How can an antibody hold a surface where acidic side chains sit close to aromatic and other nonpolar ones? Carboxylates are costly to take out of water without a polar partner, while nonpolar groups reward a close fit. This is the problem posed by a largely helical site on a bacterial DUF7660 domain-containing protein.

The target sequence, possibly one domain of the protein: MIPYDKEIKSKADFLTFLTLYNQDLKSCPEEWSNRDLPSFLDALKEWIEDMEQYYINTKQEVPLDISWKVLSDMLMAARVYE

The starting antibody Fv: VH: QVQLQESGPGLVKPSETLSLTCTVSGGSVLTARQTVGWIRQPPGKGLEWIGSINFDGFSKYNPSLKSRVTISVDTSKNQFSLKMNSMTAADTAVYYCARFQRLTSDDDDNTRVTYVGYWGQGTLVTVSS VL: QSALTQPPSVSGAPGQRVAISCTGSSAFIDDGYLVHWYQQLPRTAPKLLIYGANNRASGVPDRFSGSQSGTSASLVITGLQPEDEADYFCQSRDKKNRFQVFGTGTKVTVL

Predicted starting complex, target first:
């Protein structure tokens, strides 16, 4: 389980997130819709094109720039966005 | 075996909001990894995809409906929902909840393939005064 | 005006072969965007018939087969049976707008 619900504010928080993110792929690959690099990159691009609606739907401010948290959001979406 | 069942009102007045719920049984569909959504079919006509969402809240909507549609998930009840504002007579249709499936990539196919693996029974929603 | 076009109807006698086409542009049908097929019996929900162009769903008889080439896909029913009388829909994904698209639908009539 990725501790995504934790506040990701720093580089150190993000590196901890990445450790668990990479471990999740290794232990639960069947739960990732986008397991090959081309599919993952397509999903990343497609979610970034649509991302404002995610922040609106979750009652968050639409980001102006990429923070460590926004980068984590992108990576979480790219696993499953179709 | 996964089963999906729609519930909600069969009659909605023009300009009001449709609210439908899909209850999932026979398995957990509302984990972070599964995509669910809604499809509609006007009487005697074809199928129209409304939108989809996974548990993490990553949603995608038909561009023609996007401004008035919200799909949400309630994992505590193993349910997901459709809310559609500003209903008109053109919105009269059978509404299906659905679970989408992805073709496995064990043959190294980079193809993005998403199909409807499970359909609900459908519920008729009539928009009339 | 669907981007995936099917003939409105096809018919055949029991035992005959019928084919249903699903035609689109490369924005909907190509090597990366495979077509799926659904059967809808009268007054019932659709059900999955063929996925990934040519894979039969569980429980689907082998008289149903699918194929895809260029910007066209095809569903073939051999040995047509009275219970095959239904509506058939193809489905793919719109590359440009990234949403699911269903074909216009084909009614199969068994004579």
């Amino acid at each position: 389980m990725i501790p995504y619900d934790k506040e990701i504010k720093s580089k150190a928080d993000f590196l901890t997130f990445l450790t668990l993110y990479n471990q999740d792929l290794k232990s639960c690959p069947e739960e990732w819709s986008n397991r090959d690099l081309p599919s993952f990159l397509d999903a990343l691009k497609e979610w970034i094109e649509d991302m404002e609606q995610y922040y609106i739907n979750t009652k968050q401010e639409v980001p102006l720039d990429i923070s460590w948290k926004v980068l984590s959001d992108m990576l979480m979406a790219a696993r499953v966005y179709e | 075996q996964v089963q999906l069942q729609e519930s909600g009102p069969g009659l909605v007045k023009p300009s009001e909001t449709l609210s439908l719920t899909c209850t999932v049984s026979g398995g957990s569909v509302l984990t972070a990894r599964q995509t669910v959504g809604w499809i509609r079919q006007p009487p005697g006509k074809g199928l129209e995809w409304i939108g989809s969402i996974n548990f993490d809240g990553f949603s995608k909507y038909n561009p023609s409906l996007k401004s008035r549609v919200t799909i949400s998930v309630d994992t505590s009840k193993n349910q997901f929902s459709l809310k559609m504002n500003s209903m008109t007579a053109a919105d009269t249709a059978v509404y299906y909840c659905a679970r989408f499936q992805r073709l496995t990539s064990d043959d190294d196919d980079n193809t993005r393939v998403t199909y409807v693996g499970y359909w609900g029974q459908g519920t008729l929603v009539t928009v009339s005064s | 005006q669907s981007a995936l076009t099917q003939p409105p109807s096809v018919s055949g006698a029991p035992g005959q072969r019928v084919a249903i086409s699903c035609t689109g542009s490369s924005a909907f049908i190509d090597d990366g965007y495979l077509v799926h097929w659904y059967q809808q019996l009268p007054r019932t929900a659709p059900k999955l018939l063929i996925y990934g162009a040519n894979n039969r769903a569980s429980g689907v008889p082998d008289r149903f087969s699918g194929s895809q080439s260029g910007t066209s896909a095809s569903l073939v029913i051999t040995g047509l049976q009275p219970e095959d009388e239904a509506d058939y829909f193809c489905q793919s994904r719109d590359k440009k707008n990234r949403f699911q698209v269903f074909g216009t639908g084909t009614k199969v009539t068994v004579l």

Residues are numbered sequentially along each chain, with binder residues marked heavy or light. Every structure and every change in binding described here is computed from predicted interfaces rather than measured.

What does light R93N do in trial 1? It replaces a CDR-L3 arginine with a shorter, neutral amide. The starting design has no reliable placement on the target, so the arginine's partners are unknown.

Prediction: The modelled interaction gets weaker. Losing a positive charge may be unhelpful against an acidic target, but the variant cannot be placed reliably either, so no contacts support that inference.

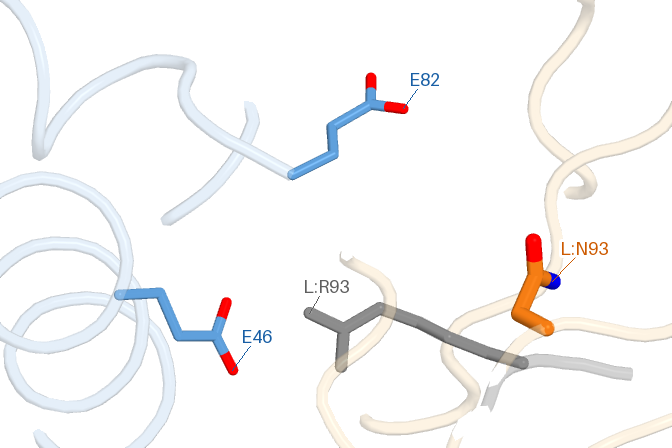
Light R93N is shown with target Glu46 and Glu82, the old side chain in gray, the new one in orange and the target residues in blue. In every panel, a dashed line is a polar contact in that particular model; the text follows the consensus of the predictions, so the two can differ.

How does heavy S59N+K60V fare in trial 2? In CDR-H2, a hydroxyl gives way to an amide and a lysine to a branched hydrocarbon. Neither original residue has contacts that can be assigned.

Prediction: This variant is less likely to bind, by the model, and the start remains the running best. Its placement is still uncertain, and the two substitutions cannot be judged separately.

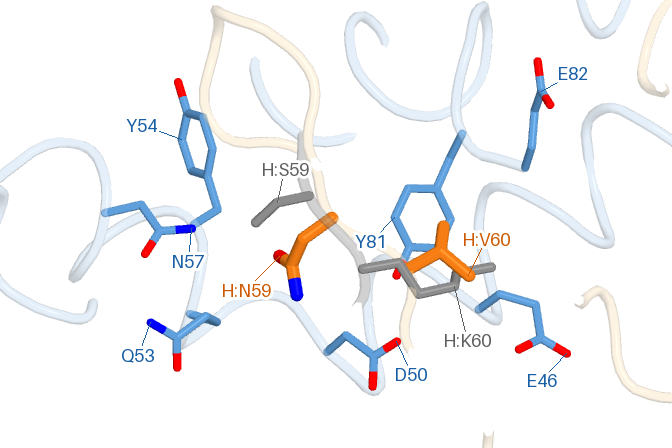
Heavy S59N+K60V appears with target residues including Glu46, Gln53, Asn57 and Tyr81.

What follows from heavy F58Y in trial 3? It adds a hydroxyl to a CDR-H2 phenylalanine whose partners are likewise unknown.

Prediction: The modelled interaction gets much stronger, and F58Y is carried forward. The antibody now has a defined pose, with heavy Tyr58 nestled against target Trp47, Tyr54, Ala77, Val80 and Tyr81 and hydrogen-bonded to the Ala77 backbone. The ring probably fills this nonpolar patch while the hydroxyl fixes its orientation.

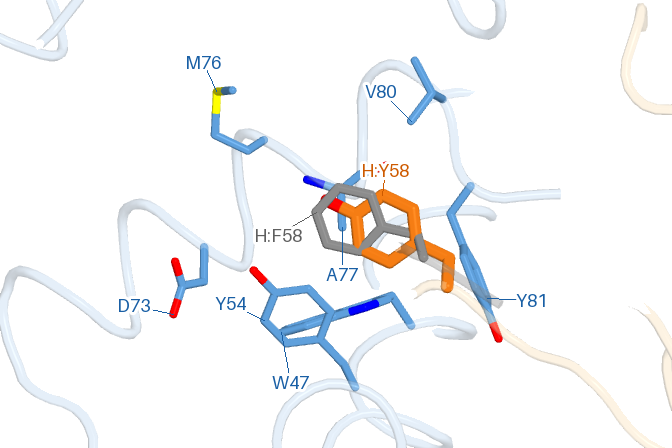
Heavy F58Y is drawn among target Trp47, Tyr54, Ala77, Val80 and Tyr81.

In trial 4, how does CDR-H2 respond to heavy G57P+K60E? Heavy Gly57 hydrogen-bonds through its backbone to target Asn57, while heavy Lys60 lies against target Tyr81 and bonds to the backbone of target Glu82.

Prediction: Binding becomes far less likely, by the model, and the defined pose is lost. Proline restricts the backbone and lacks an amide hydrogen, and glutamate brings negative charge toward an acidic surface. Either could be responsible.

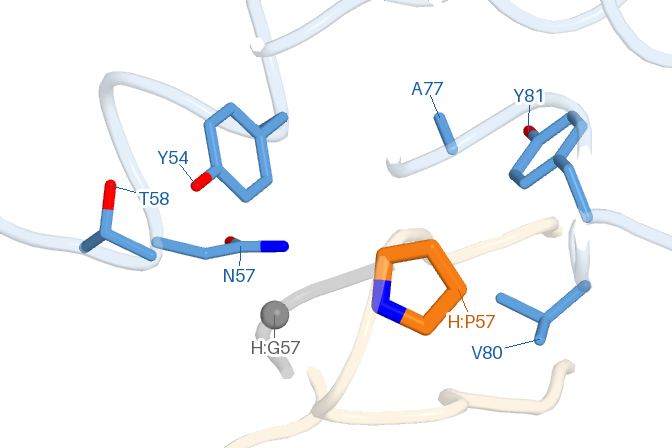
Heavy G57P, superimposed on the earlier pose, is shown with target Tyr54, Asn57 and Thr58.

What happens with heavy Y58I+Y61T in trial 5? Both CDR-H2 tyrosines become smaller, branched residues. Heavy Tyr58 occupies the patch around target Trp47, and heavy Tyr61 rests on target Gln53.

Prediction: The modelled interaction weakens. Heavy Ile58 reaches only target Tyr54 and Ala77, without the hydrogen bond, and heavy Thr61 finds no lasting partner. The antibody shifts, breaking the salt bridge from heavy Arg112 to target Glu46. Reduced aromatic packing is a plausible cause.

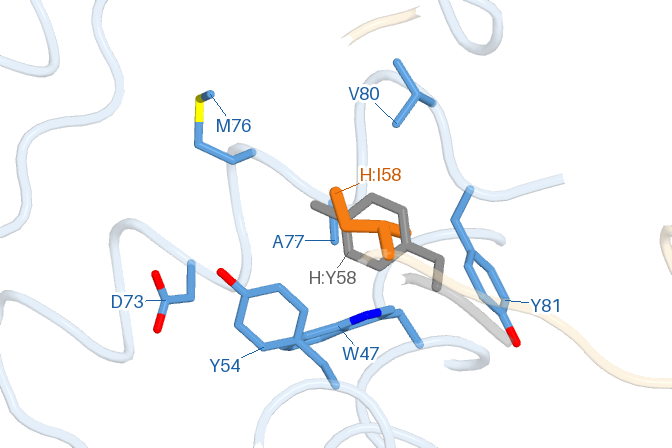
Heavy Y58I is shown with target Trp47, Tyr54, Ala77 and Tyr81.

Does heavy D109E matter in trial 6? It lengthens an acidic CDR-H3 side chain that only grazes target Asp36.

Prediction: The modelled interaction is essentially unchanged, and the substitution is not kept. Heavy Glu109 has no persistent contact, suggesting that its extra length goes into solvent.

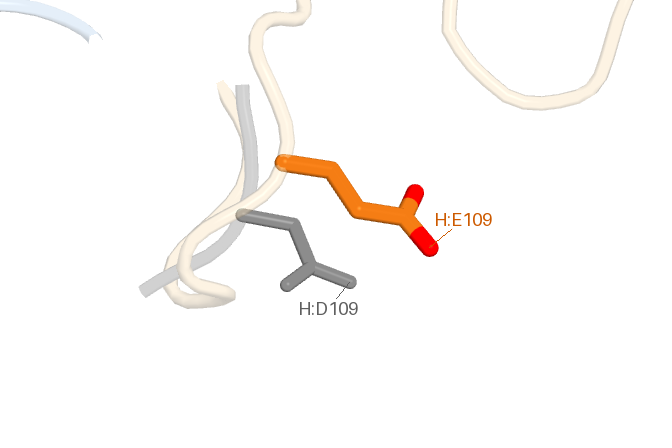
Heavy D109E appears with no target residue near enough to draw.

What comes of heavy S59D+N110Y in trial 7? Heavy Ser59 in CDR-H2 hydrogen-bonds to target Asn57, and heavy Asn110 in CDR-H3 just brushes target Ser39.

Prediction: By the model, the antibody is less likely to bind. Heavy Asp59 keeps the hydrogen bond, while heavy Tyr110 makes no stable contact. Despite gains elsewhere, heavy Gly57 loses target Asn57 and heavy Tyr61 loses target Gln53. The added charge may unsettle CDR-H2, though its effect is not isolated.

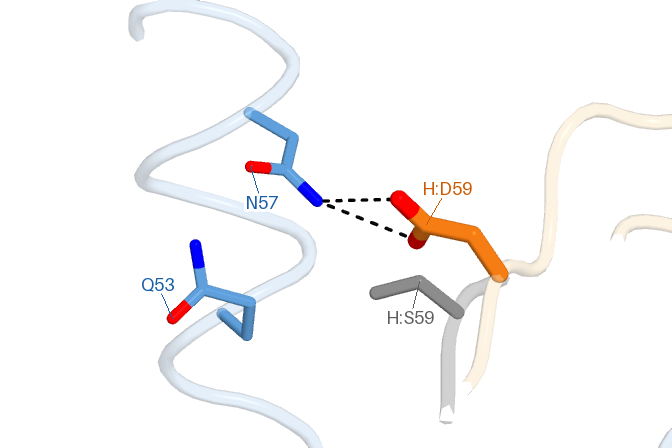
Heavy S59D is drawn beside target Gln53 and Asn57.

How does heavy Y58H compare in trial 8? A smaller, more polar ring replaces the tyrosine that sits in the nonpolar patch and bonds to the backbone of target Ala77.

Prediction: The result is a weaker modelled interaction. Heavy His58 retains much of the packing and hydrogen-bonds to target Trp47, but gives up target Val80 and the backbone bond. The pose moves, separating heavy Arg112 from target Glu46 and Glu82. Tyrosine's combination of reach and hydroxyl seems to matter more than aromaticity alone.

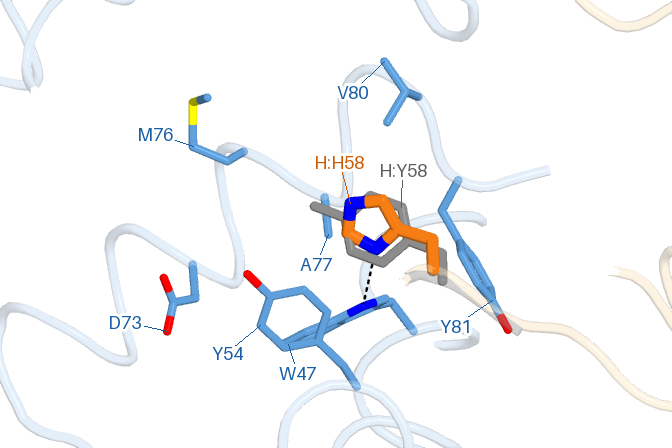
Heavy Y58H appears among target Trp47, Tyr54, Ala77, Val80 and Tyr81.

What is the effect of heavy S59G + light R98Y in trial 9? Heavy Ser59 bonds to target Asn57. Light Arg98, in CDR-L3, lies along target Glu46 and forms salt bridges with target Glu49 and Asp50.

Prediction: The modelled interaction gets weaker. Light Tyr98 still touches target Glu46 and bonds to target Lys45, while the heavy Gly59 backbone bonds to target Tyr81. In the altered pose, heavy Tyr58 loses its bond to target Ala77. The new contacts probably fail to repay that loss and the missing salt bridges.

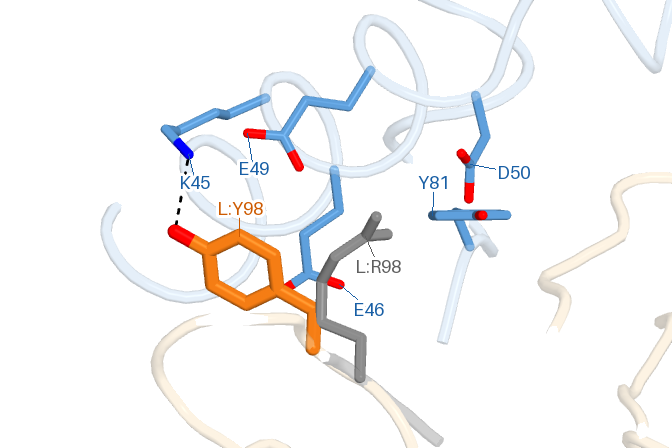
Light R98Y is shown with target Lys45, Glu46, Glu49 and Asp50.

Where does heavy R102L + light R93Y lead in trial 10? Heavy Arg102, in CDR-H3, touches target Ser33 and Glu82 and bonds to the backbone of target Val80. Light Arg93 pairs with target Glu46.

Prediction: The variant is about as likely to bind, by the model, so the running best stands. Heavy Leu102 has no regular partner, and light Tyr93 leans on target Glu82. The antibody repositions, and new contacts, including a salt bridge from heavy Lys66 to target Asp50, may offset the losses.

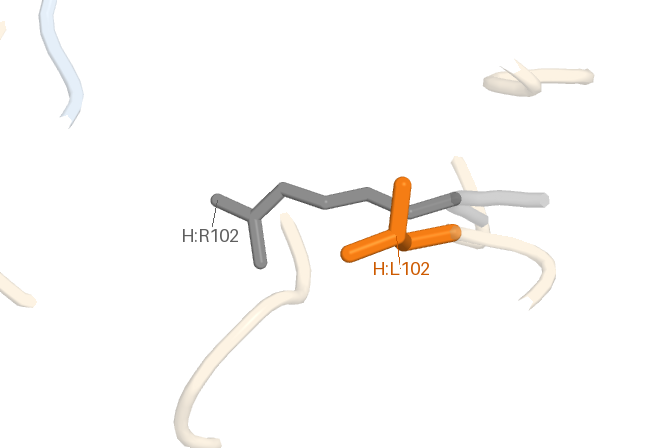
Heavy R102L is shown with the old binder overlaid on the new pose and no target residue within drawing range.

What does heavy G57L+D108R do in trial 11? Heavy Gly57 offers only its backbone to target Asn57, and heavy Asp108 in CDR-H3 makes glancing contact with target Asp36.

Prediction: The modelled interaction strengthens, and both substitutions join F58Y in the running best. Heavy Leu57 preserves the backbone bond and adds packing against target Asn57 and Thr58. That is the visible gain, although heavy Arg108, which holds no steady contact, could help through longer-range attraction to the acidic target.

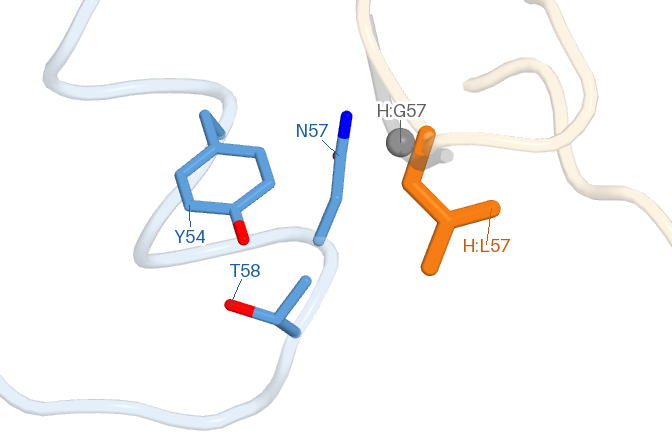
Heavy G57L is drawn with target Tyr54, Asn57 and Thr58.

How does heavy Y61M+R112Y fare in trial 12? Heavy Tyr61 rests on target Gln53. Heavy Arg112, in CDR-H3, touches target Ser39, Ala43 and Glu82, bonds to target Asn34 and the Tyr81 backbone, and forms a salt bridge with target Glu46.

Prediction: Binding is less likely, by the model. Heavy Met61 disengages, heavy Tyr112 meets only target Ser33 and Glu82, and the pose shifts. A neutral ring probably cannot reproduce arginine's polar network, though the loss at heavy position 61 may contribute.

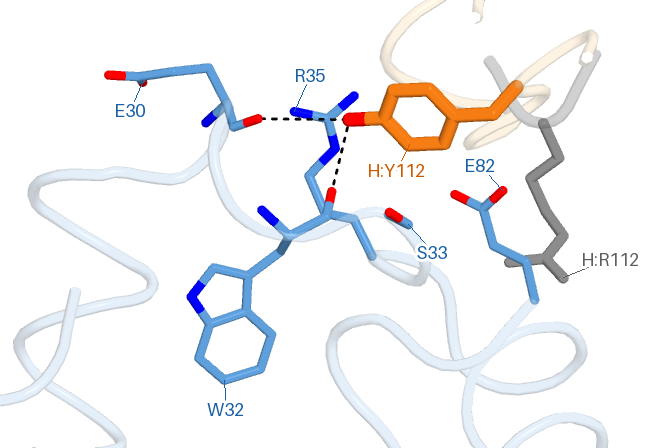
Heavy R112Y appears with target Glu30, Ser33 and Glu82, the old binder overlaid on the new pose.

What follows from heavy R33P+S59Y in trial 13? Heavy Arg33, in CDR-H1, forms a salt bridge with target Glu31, while heavy Ser59 bonds to target Asn57 and, through its backbone, target Tyr81.

Prediction: The modelled interaction gets much weaker. Heavy Pro33 merely skims target Glu30 and Ser33. Heavy Tyr59 presses on target Asn57 without a hydrogen bond, and heavy Leu57 loses its hold on target Asn57 and Thr58. Crowding in CDR-H2 may compound the lost charge pair.

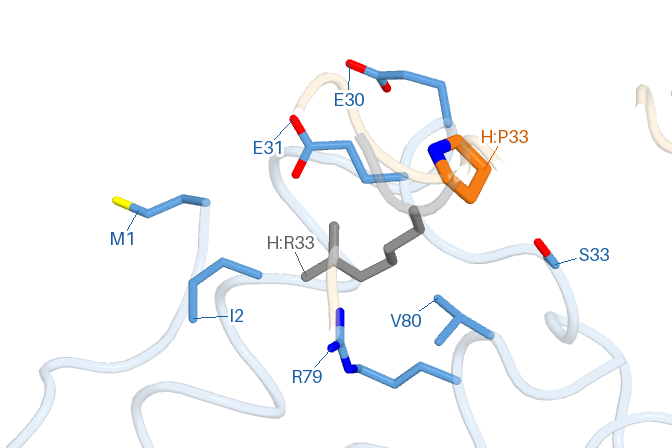
Heavy R33P is shown with target Glu30, Glu31, Ser33 and Val80.

In trial 14, what difference does heavy L57V make? Valine is shorter and branches closer to the backbone than the leucine lying against target Asn57 and Thr58.

Prediction: By the model, this variant is far less likely to bind. Heavy Val57 instead contacts target Ala77 and Val80, with a backbone bond to target Trp47, while heavy Tyr58 loses target Tyr54 and Ala77. Valine appears to reseat the loop and intrude on the tyrosine's patch.

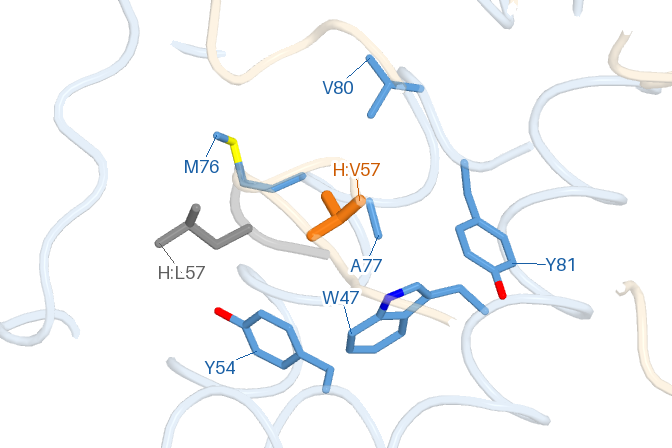
Heavy L57V is drawn with target Trp47, Ala77 and Val80, the old binder overlaid on the new pose.

What happens with heavy D56Y+V116F in trial 15? Heavy Asp56 in CDR-H2 scarcely reaches target Tyr54 and Val80, and heavy Val116 in CDR-H3 has no consistent target contact.

Prediction: The antibody is more likely to bind, by the model, and both substitutions are kept. Heavy Tyr56 bonds to target Arg79 and covers target Val80, while heavy Arg112 gains contact with target Asp42. Tyrosine plausibly suits this partly polar, partly nonpolar edge. Heavy Phe116 stays off the target, but an indirect contribution remains possible.

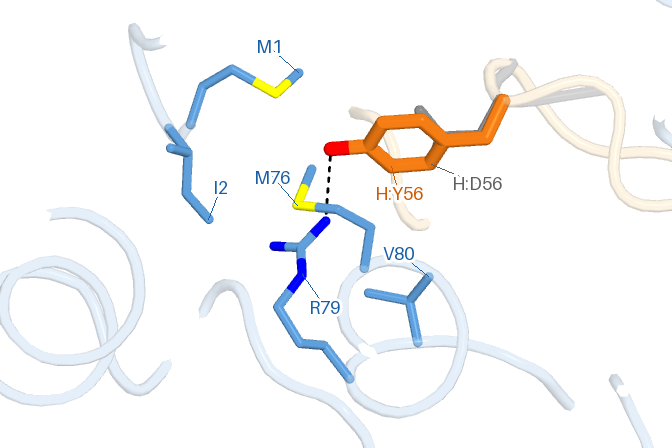
Heavy D56Y appears with target Met76, Arg79 and Val80.

What comes of heavy S59N + light R98L in trial 16? Heavy Ser59 bonds to target Asn57, and light Arg98 now forms salt bridges with target Glu46, Glu49 and Asp50.

Prediction: The modelled interaction weakens. Heavy Asn59 keeps that bond and adds contacts with target Gln53 and Tyr81, but light Leu98 offers only packing against target Ala43 and Glu46. The pose changes, and heavy Tyr56 loses its bond to target Arg79. Removing arginine from the acidic cluster is a likely cost, even though salt bridges form elsewhere.

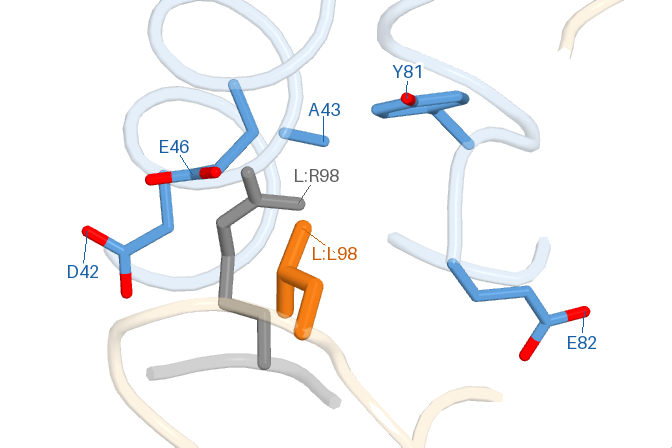
Light R98L is shown with target Asp42, Ala43 and Glu46, the old binder overlaid on the new pose.

The overall best is the trial 15 design, carrying heavy D56Y+G57L+F58Y+D108R+V116F. Its interface is confidently predicted, and its modelled interaction is much stronger than that of the start.

Its sequence: VH: QVQLQESGPGLVKPSETLSLTCTVSGGSVLTARQTVGWIRQPPGKGLEWIGSINFYLYSKYNPSLKSRVTISVDTSKNQFSLKMNSMTAADTAVYYCARFQRLTSDDRDNTRVTYFGYWGQGTLVTVSS VL: QSALTQPPSVSGAPGQRVAISCTGSSAFIDDGYLVHWYQQLPRTAPKLLIYGANNRASGVPDRFSGSQSGTSASLVITGLQPEDEADYFCQSRDKKNRFQVFGTGTKVTVL

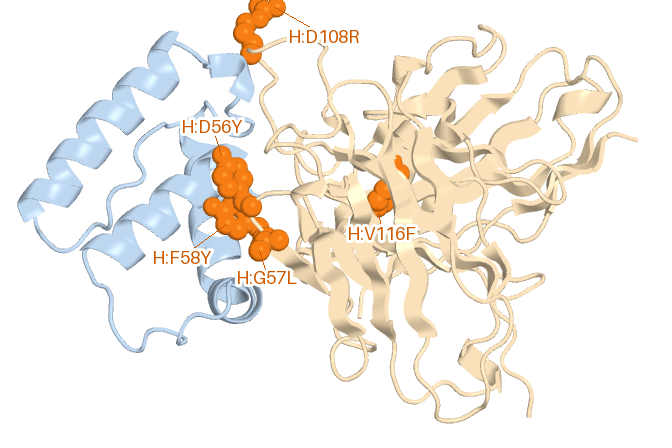
The whole final complex shows the target in pale blue and the binder in pale orange, with side chains that differ from the start as orange spheres.

The predictions favor an interface built around CDR-H2. The clearest preference is tyrosine at heavy 58, with its ring against the target's aromatic patch and its hydroxyl reaching the backbone of target Ala77. Beside it, they favor leucine over valine at heavy 57. With less certainty, because the evidence comes from paired substitutions, they favor tyrosines at heavy 56 and 61 and a small, neutral serine at heavy 59.

Around this core, the favored side chains are long and positive. Heavy Lys60, heavy Arg112 and light Arg93 converge on target Glu46, light Arg98 spans target Glu46, Glu49 and Asp50, and heavy Arg33 meets target Glu30 and Glu31. Some charges are negotiable, since heavy Arg102 and light Arg93 can be replaced together with little predicted change. The predictions argue against smaller residues at heavy 58 and, more tentatively, against proline at heavy 33 or 57, new acids in CDR-H2, and neutral replacements for heavy Arg112 or light Arg98.